User: The target is LexA repressor 2 from Xanthomonas campestris pv. campestris.

Target sequence: MGLTDTQQAILALIAERIETDGVPPSQTEIARAFGFKGVRAAQYHLEALEQAGAIRRVPGQARGIRLAGAAAHARAAPAEEPVRDDVLRLPVLGRVAAGLPIGADIGSDDFVVLDRVFFSPSPDYLLKVQGDSMRDEGIFNGDLIGVHRTRDARSGQIVVARIDEEITVKLLKIGKDRIRLLPRNPDYAPIEVLPDQDFAIEGLYCGLLRPNR

Starting minibinder: SSFSYEEFLERIRRFLAELRRAVERYPGSAELRRFLRRLERMYERAKAADTPAERQFYRIQFRHFRREYRLLLRALEQ

Structure prediction before any mutation:
């Protein structure tokens, strides 16, 4: 291994920031978090992590640090491309992968590059829609929906939610006595969130792409 | 297990105080400042909740928040 305790801690911070914020820390943020006097000390440690194969760095990007090797948890990341500030590179996920941390290098070979101006909030990934339970919202089987990763949602928003390991896209309704996930298709029944279920908001619907059919 | 919603709001208030102290202890951590803003926002929304379902929703949100915060603290203390 050959990593110092400090270097292991920096790697853990990078992994956690990607998981929680969807972006890696900058060199300045690393220096601040570890009490370094300047970014040169952070650069020294990042170079050691890169030489050890634990990270890769995308030249010219302030937040270009990526997890690699074992830290990427056996997912092979494609070669990183430069990302301009007004452009998003979004992995395309299925239901199973939708619960993974945004910043983890997901083993998806499918990416779409989009101008960020078309979405509000900015999506963190595109989810391939399976089924037609949201038909009356104009969301059809095979569509790609933009998803902003957040736990924070309000009644009336279309969410990506997890109930007991099942991922679903529904309208969140927080009523008087019940939390429900509502389909927008009368052929489907509402899902009630029961007190003993593991319920979480995984993200918010923030836009739609329909590939040419 | 069945503590009142007012007791729940008090738990968030105590957690806010703890998080403010953590921000002072790690003044270079932008992540802690983001967590503080998230919890402040959650607290205001939880105070405005007036149905049993809304209140249950914020209990769930706070549980997830605490789990995420513990992970952040472990990373900062290494």
């Amino acid at each position: 291994m050959g990593l110092t305790d400090t270097q292991q801690a920096i790697l853990a911070l990078i992994a956690e920031r990607i998981e929680t914020d969807g972006v890696p820390p900058s060199q300045t943020e690393i220096a601040r978090a570890f009490g370094f006097k300047g970014v040169r000390a952070a650069q020294y440690h990042l170079e050691a992590l890169e030489q050890a194969g634990a990270i890769r760095r995308v030249p010219g990007q302030a937040r270009g640090i990526r997890l690699a090797g074992a830290a990427a948890h056996a997912r092979a990341a494609p070669a990183e491309e430069p990302v301009r500030d007004d452009v998003l590179r979004l992995p395309v996920l299925g239901r199973v992968a939708a619960g993974l941390p945004i910043g983890a290098d997901i083993g998806s070979d499918d990416f779409v590059v989009l101008d960020r101006v078309f979405f509000s909030p900015s999506p963190d990934y595109l989810l391939k829609v399976q089924g037609d339970s949201m038909r009356d919202e104009g969301i059809f089987n095979g569509d790609l929906i933009g998803v902003h990763r957040t736990r924070d949602a309000r009644s009336g928003q279309i969410v990506v939610a997890r109930i007991d390991e099942e991922i679903t896209v529904k309208l969140l309704k927080i009523g008087k006595d019940r939390i429900r996930l509502l389909p927008r298709n009368p052929d489907y029944a509402p899902i009630e969130v029961l007190p003993d279920q593991d319920f979480a908001i995984e993200g918010l619907y923030c836009g739609l792409l329909r590939p040419n059919r | 297990s069945s503590f009142s919603y007012e007791e729940f709001l008090e738990r968030i208030r105590r957690f806010l105080a703890e998080l403010r102290r953590a921000v002072e202890r790690y003044p270079g951590s932008a992540e802690l400042r983001r967590f503080l803003r998230r919890l402040e926002r959650m607290y205001e929304r939880a105070k405005a909740a007036d149905t049993p379902a809304e209140r249950q929703f914020y209990r769930i949100q706070f549980r997830h928040f605490r789990r995420e915060y513990r992970l952040l603290l472990r990373a900062l203390e290494q």

All structures and outcomes here are computed predictions about the binding interface, not measurements.

What happens with R41N and I60V in the binder?

Model: Predicted binding is far weaker, so the starting design remains the baseline. Binder R41, on helix 2, only grazes target D152, while I60, on helix 3, rests against target F199. The shorter valine may cover that ring less well, but the candidate cannot be placed reliably, and neither mutation can be blamed alone.

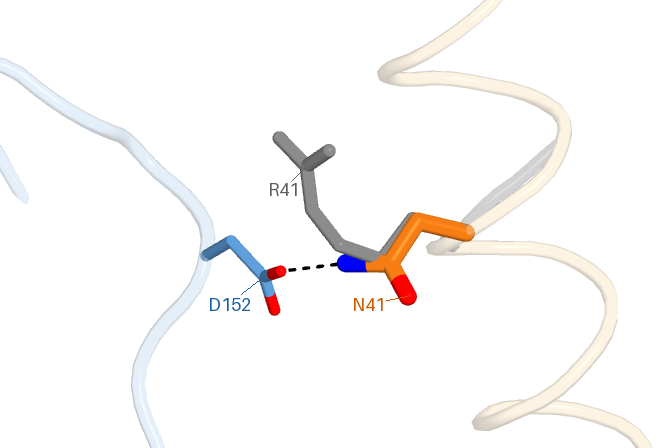
R41N near target D152, with the old side chain gray, the new one orange and the target blue. Only one of the repeated predictions is pictured each time, with dashes for its possible hydrogen bonds; the text follows the consensus of the predictions, so the two can differ.

User: What about G28W with A53V?

Model: The prediction is essentially unchanged, and neither is kept. In a binder loop, W28 reaches target L11, A70 and A71, where glycine had no steady partner. On helix 3, V53 lies against target K176 through I179 but lacks alanine's backbone hydrogen bond with K176. The pose shifts and binder T51 loses its bond to target G175, so gains and losses may cancel.

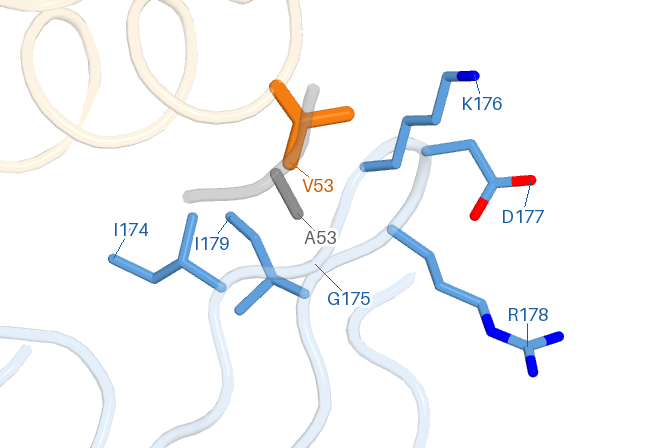
A53V beside target residues I174 through I179.

User: And E31G with F57L?

Model: This is a large predicted loss, with no dependable binding pose. Binder E31, on helix 2, has no steady contact, but F57, on helix 3, sits in a hydrophobic patch of target A153, L172, I174, I179, F199 and I201. Leucine may underfill that patch, and glycine may also loosen helix 2.

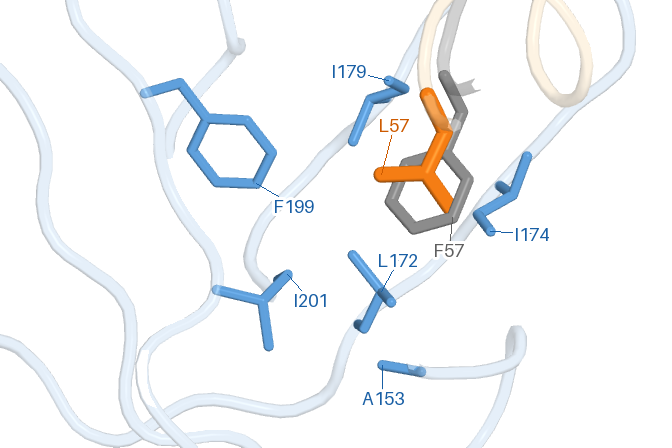
F57L among target A153, L172, I174, I179, F199 and I201.

User: What does L72M do alone?

Model: The candidate is predicted to bind far worse. L72, on binder helix 3, has no steady target contact in the baseline, and the methionine version cannot be positioned with confidence. The contacts do not explain this result.

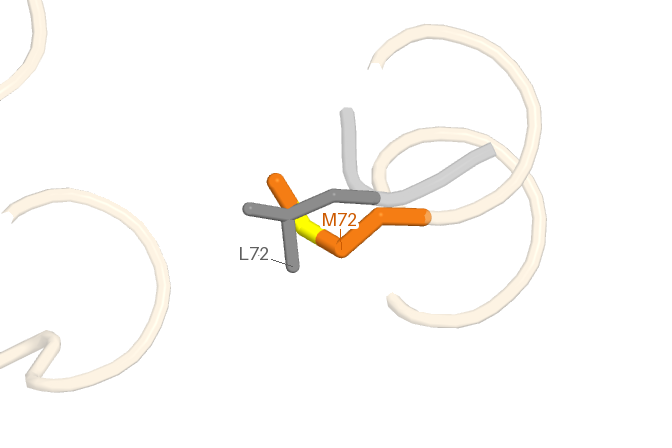
L72M, with no target residue close enough to draw.

User: How does E68Y fare?

Model: It is computed to be strongly unfavorable. Binder E68, on helix 3, forms a salt bridge with target R151. Tyrosine removes the negative charge and adds bulk, either of which could explain why no reliable pose emerges.

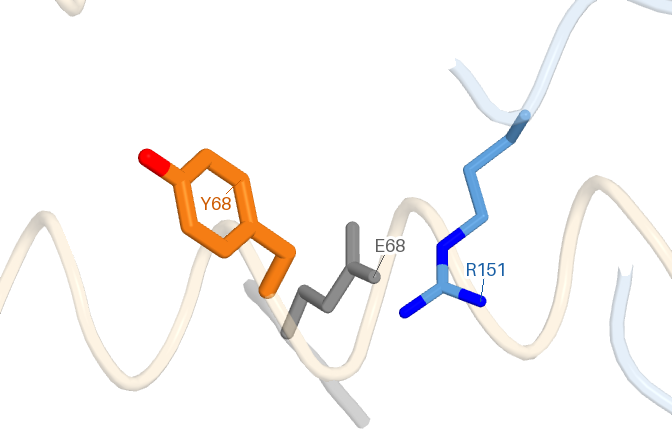
E68Y beside target R151.

User: What about R38Q?

Model: Predicted binding is far stronger, and this candidate becomes the baseline. On binder helix 2, R38 has no steady partner, whereas Q38 hydrogen-bonds to the backbone of target R149 and lies against T150. The pose shifts: binder R34 gains a salt bridge with target D124 and a bond to the R149 backbone, and binder F35 meets target I102. A shorter, neutral amide plausibly fits better than arginine near the target's positive R149 and R151.

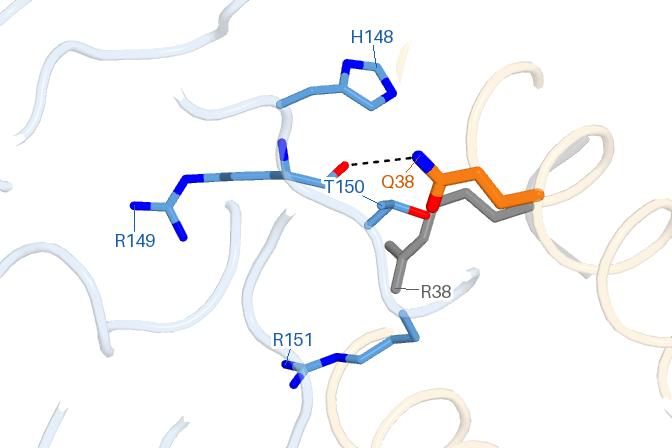
R38Q alongside target H148, R149, T150 and R151.

User: And R41H with I60F?

Model: The pair is computed to be about neutral, so the baseline stays. Binder R41 now has a salt bridge with target D152, which histidine reduces to a glancing contact. Binder F60 keeps isoleucine's contact with target F199 and adds I179, V193 and P195 in a shifted pose. The wider hydrophobic contact may offset the lost charge pair.

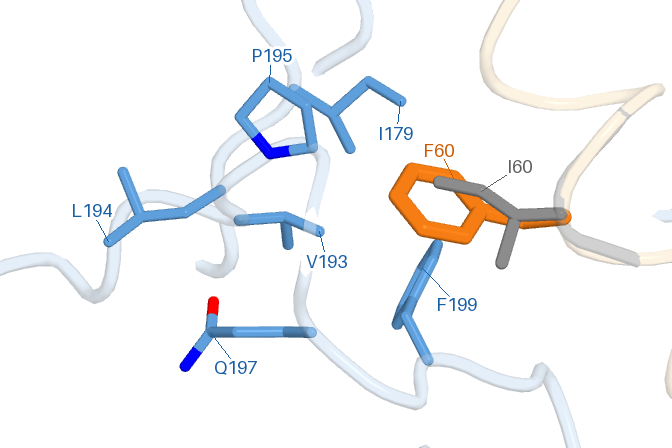
I60F near target I179, V193, P195 and F199.

User: What comes of E31R with Q56W?

Model: There is a slight predicted gain, and both carry forward. On binder helix 3, Q56 has no steady contact, while tryptophan spreads over target I179, V193, L194 and P195, a nonpolar surface suited to a broad ring. Binder position 31 goes from brushing target I102 to having no regular partner, and other contacts with target P101 and I102 drop away. W56 is the likelier contributor, though this pair does not isolate it.

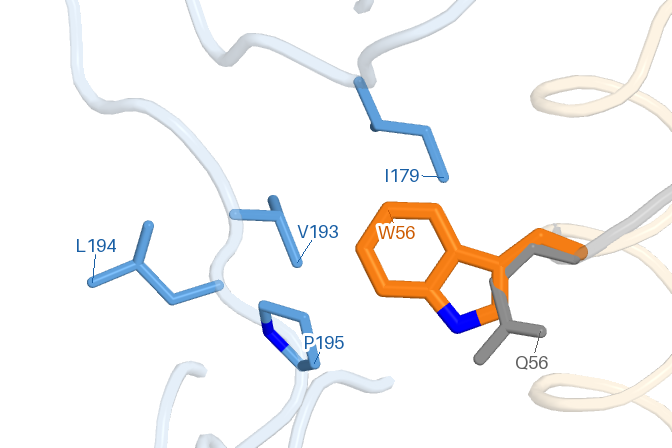
Q56W against target I179, V193, L194 and P195.

User: How about L19A, A30E and H64G together?

Model: That candidate is predicted to bind worse and is dropped. Binder H64, on helix 3, touches target R151 and A200 and hydrogen-bonds to D198 and the F199 backbone; glycine offers only a backbone bond to R151. Binder Q61 also loses its hold on target I201. Binder positions 19, on helix 1, and 30, on helix 2, have no steady target contact before or after, but L19A might weaken the fold, so the cause is unresolved.

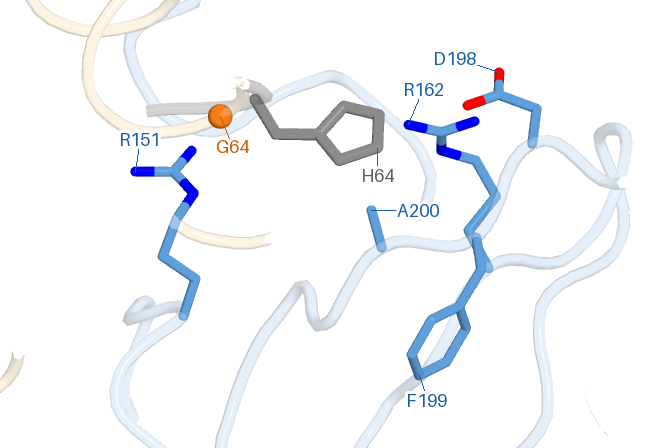
H64G near target R151, D198, F199 and A200.

User: And A30E with T51A?

Model: Predicted binding hardly moves, and neither is adopted. Binder position 30 still has no steady partner. In the binder loop, A51 keeps contact with target K176 but gives up threonine's hydrogen bond to the G175 backbone. That bond seems dispensable, although new contacts with target I102 and G103 may compensate.

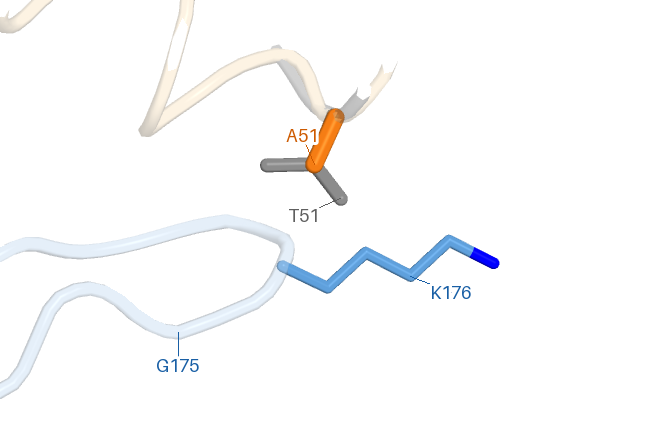
T51A beside target G175 and K176.

User: What do R45K and H64Y do?

Model: Together they are computed to be unfavorable, leaving the baseline in place. On binder helix 2, K45 preserves arginine's salt bridge with target D152 and its closeness to the positive R154. Binder Y64 still bonds to target D198, but leans on F199 without histidine's bond to its backbone. Elsewhere, binder Q38 loses its bond to target R149, and binder F57 its contact with target A153. These losses may outweigh a new salt bridge from binder R31 to target E80.

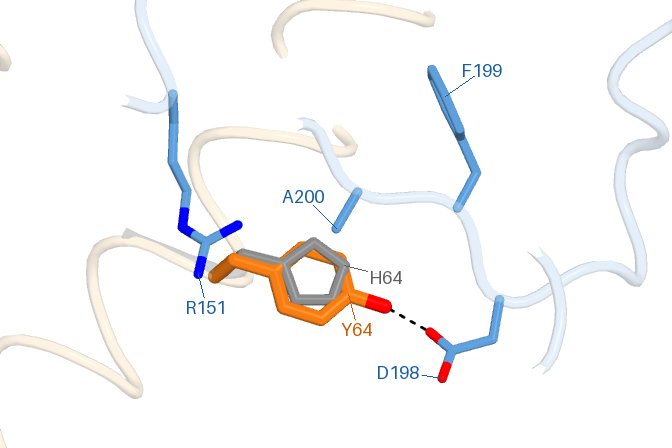
H64Y among target R151, D198, F199 and A200.

User: What about F35L with R67E?

Model: The candidate is predicted to bind slightly better and becomes the baseline. Neither binder position, 35 on helix 2 or 67 on helix 3, has a steady target contact just before or after the change, so the contacts offer no explanation.

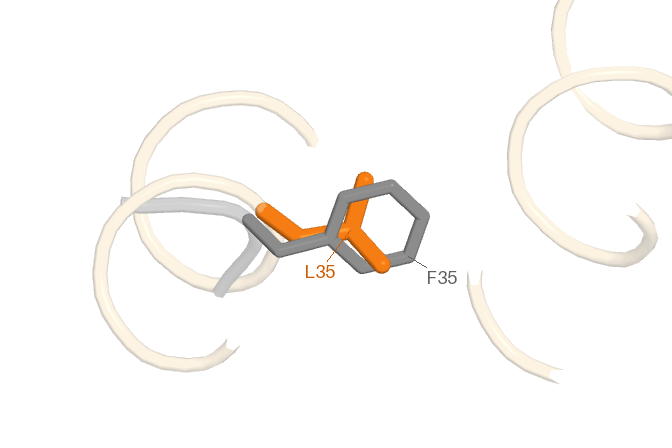
F35L, with no target residue near enough to show.

User: How does W56R compare?

Model: Predicted binding is about the same, and W56 stays. Arginine keeps contact with target I179, loses V193, L194 and P195, and hydrogen-bonds to the D177 backbone. Binder P27 and A30 also gain contacts, with target A33 and E16 respectively. These additions may substitute for the ring, so tryptophan does not appear essential.

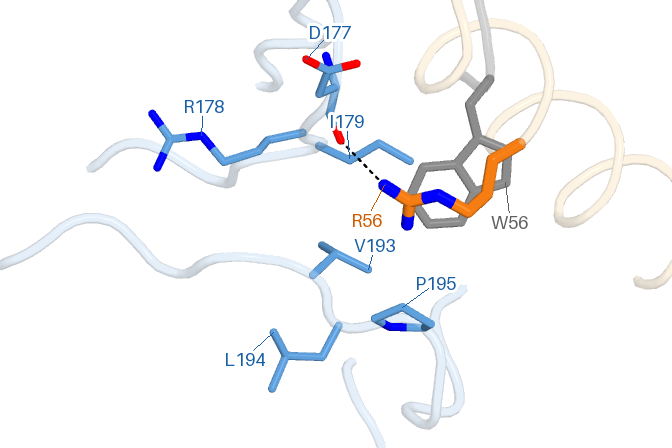
W56R near target D177, I179, V193, L194 and P195.

User: And T51A, Q61A and H64G together?

Model: They give a slight predicted gain, and all enter the baseline. Each removes a hydrogen bond to the target backbone: binder T51 to G175, Q61 on helix 3 to I201, and H64 to F199. Binder A51 only skims target K176, as A61 and G64 do target R151. The pose shifts, bringing binder R31 onto target I102 and binder L71 onto target P101. Smaller side chains may let the helices settle differently, but H64G was also part of a predicted loss, so any benefit seems to depend on context.

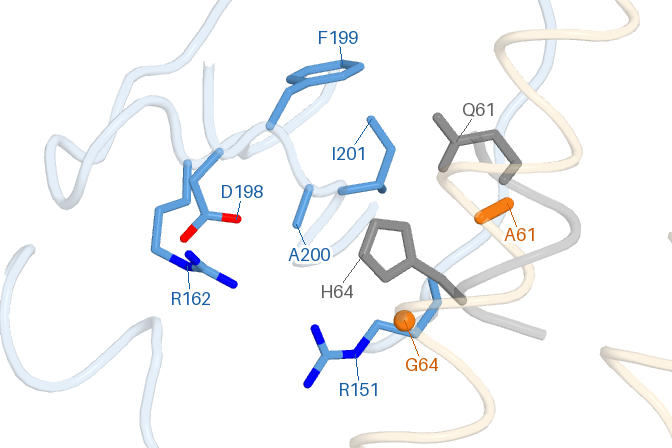
H64G and Q61A near target R151, F199, A200 and I201.

User: What does F57L do by itself?

Model: Predicted binding is weaker, so F57 is retained. Leucine still reaches target I174 and I179 but loses A153, L172, F199 and I201. With the mutation now isolated, this suggests that hydrophobic character is not enough and that the patch favors the ring's size and shape.

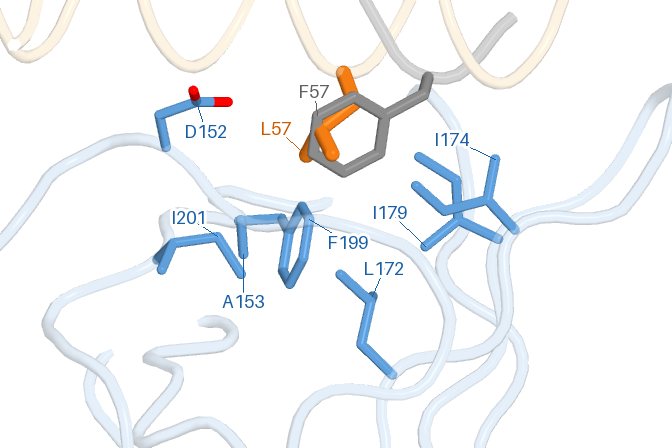
F57L surrounded by target A153, L172, I174, I179, F199 and I201.

User: How about F65Y?

Model: It is computed to make little difference and is not kept. On binder helix 3, either ring lies against target R151 and D152, and tyrosine adds hydrogen bonds to T150 and the D152 backbone. However, binder E68 loses its salt bridge with target R151, and binder R34 its bond to target H148, which may cancel the benefit.

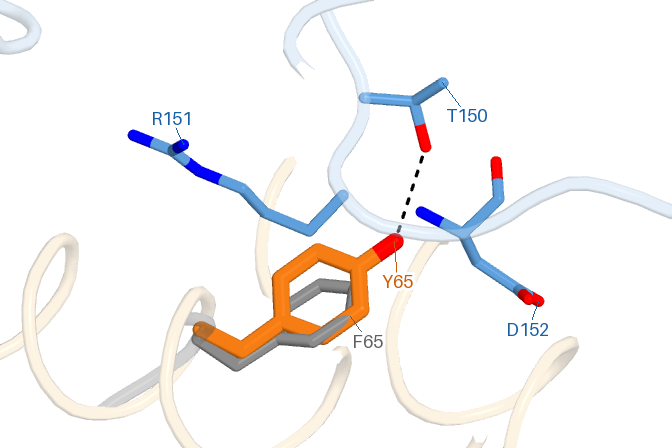
F65Y beside target T150, R151 and D152.

User: What happens with W56R, G64A and E68D?

Model: The result is a large predicted loss, with no trustworthy pose, and the baseline stands. There, binder W56 covers target I179 and V193 through P195, G64 grazes target R151, and E68 pairs with R151 while touching target I102. W56R alone was about neutral in an earlier baseline, so the shorter reach of D68 or crowding by A64 may be responsible, though neither is isolated.

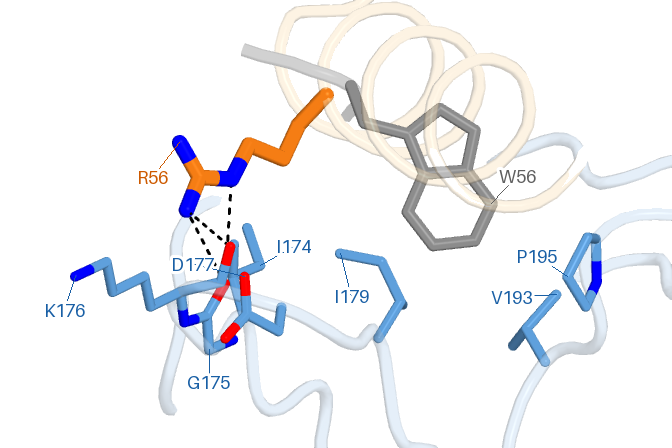
W56R near target D177, I179, V193 and P195.

User: Which design is best overall?

Model: It is the baseline carrying E31R, F35L, R38Q, T51A, Q56W, Q61A, H64G and R67E. It is predicted to bind far better than the start, with a confidently modelled interface.

Final sequence: SSFSYEEFLERIRRFLAELRRAVERYPGSARLRRLLRQLERMYERAKAADAPAERWFYRIAFRGFREEYRLLLRALEQ

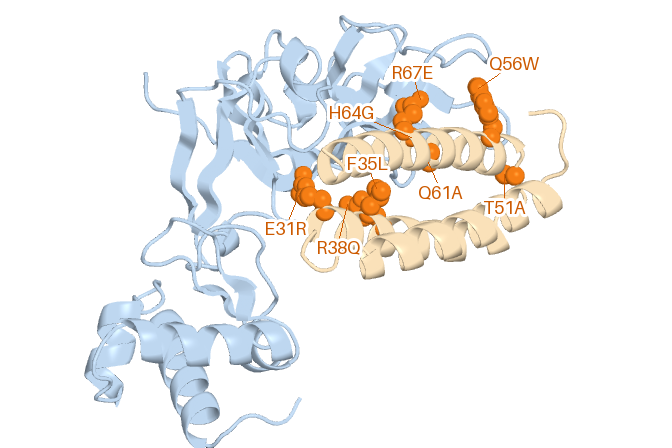
The final complex, with the target pale blue, the binder pale orange and side chains that differ from the start as orange spheres.

User: What does this target want from a binder?

Model: The predictions favor a hydrophobic face on helix 3. Binder F57 fills the patch around target L172, I174, I179, F199 and I201, with binder I60 against F199. Binder W56 covers target V193 through P195, although arginine is tolerated there.

On helix 2 they favor polar partners, above all a neutral glutamine at 38 bonding to the target R149 backbone. Binder R31 and R34 pair with target D124, and binder R45 with target D152. Back on helix 3, glutamate at 68 complements target R151, and position 65 accepts phenylalanine or tyrosine. Small residues at binder 51, 61 and 64 are slightly favored as a set.

The predictions argue against F57L, E68Y and L72M, each unfavorable alone, and against restoring R38. Mutations such as I60V, H64Y and E68D call for caution, but appear only in unfavorable combinations, so their individual effects are unknown.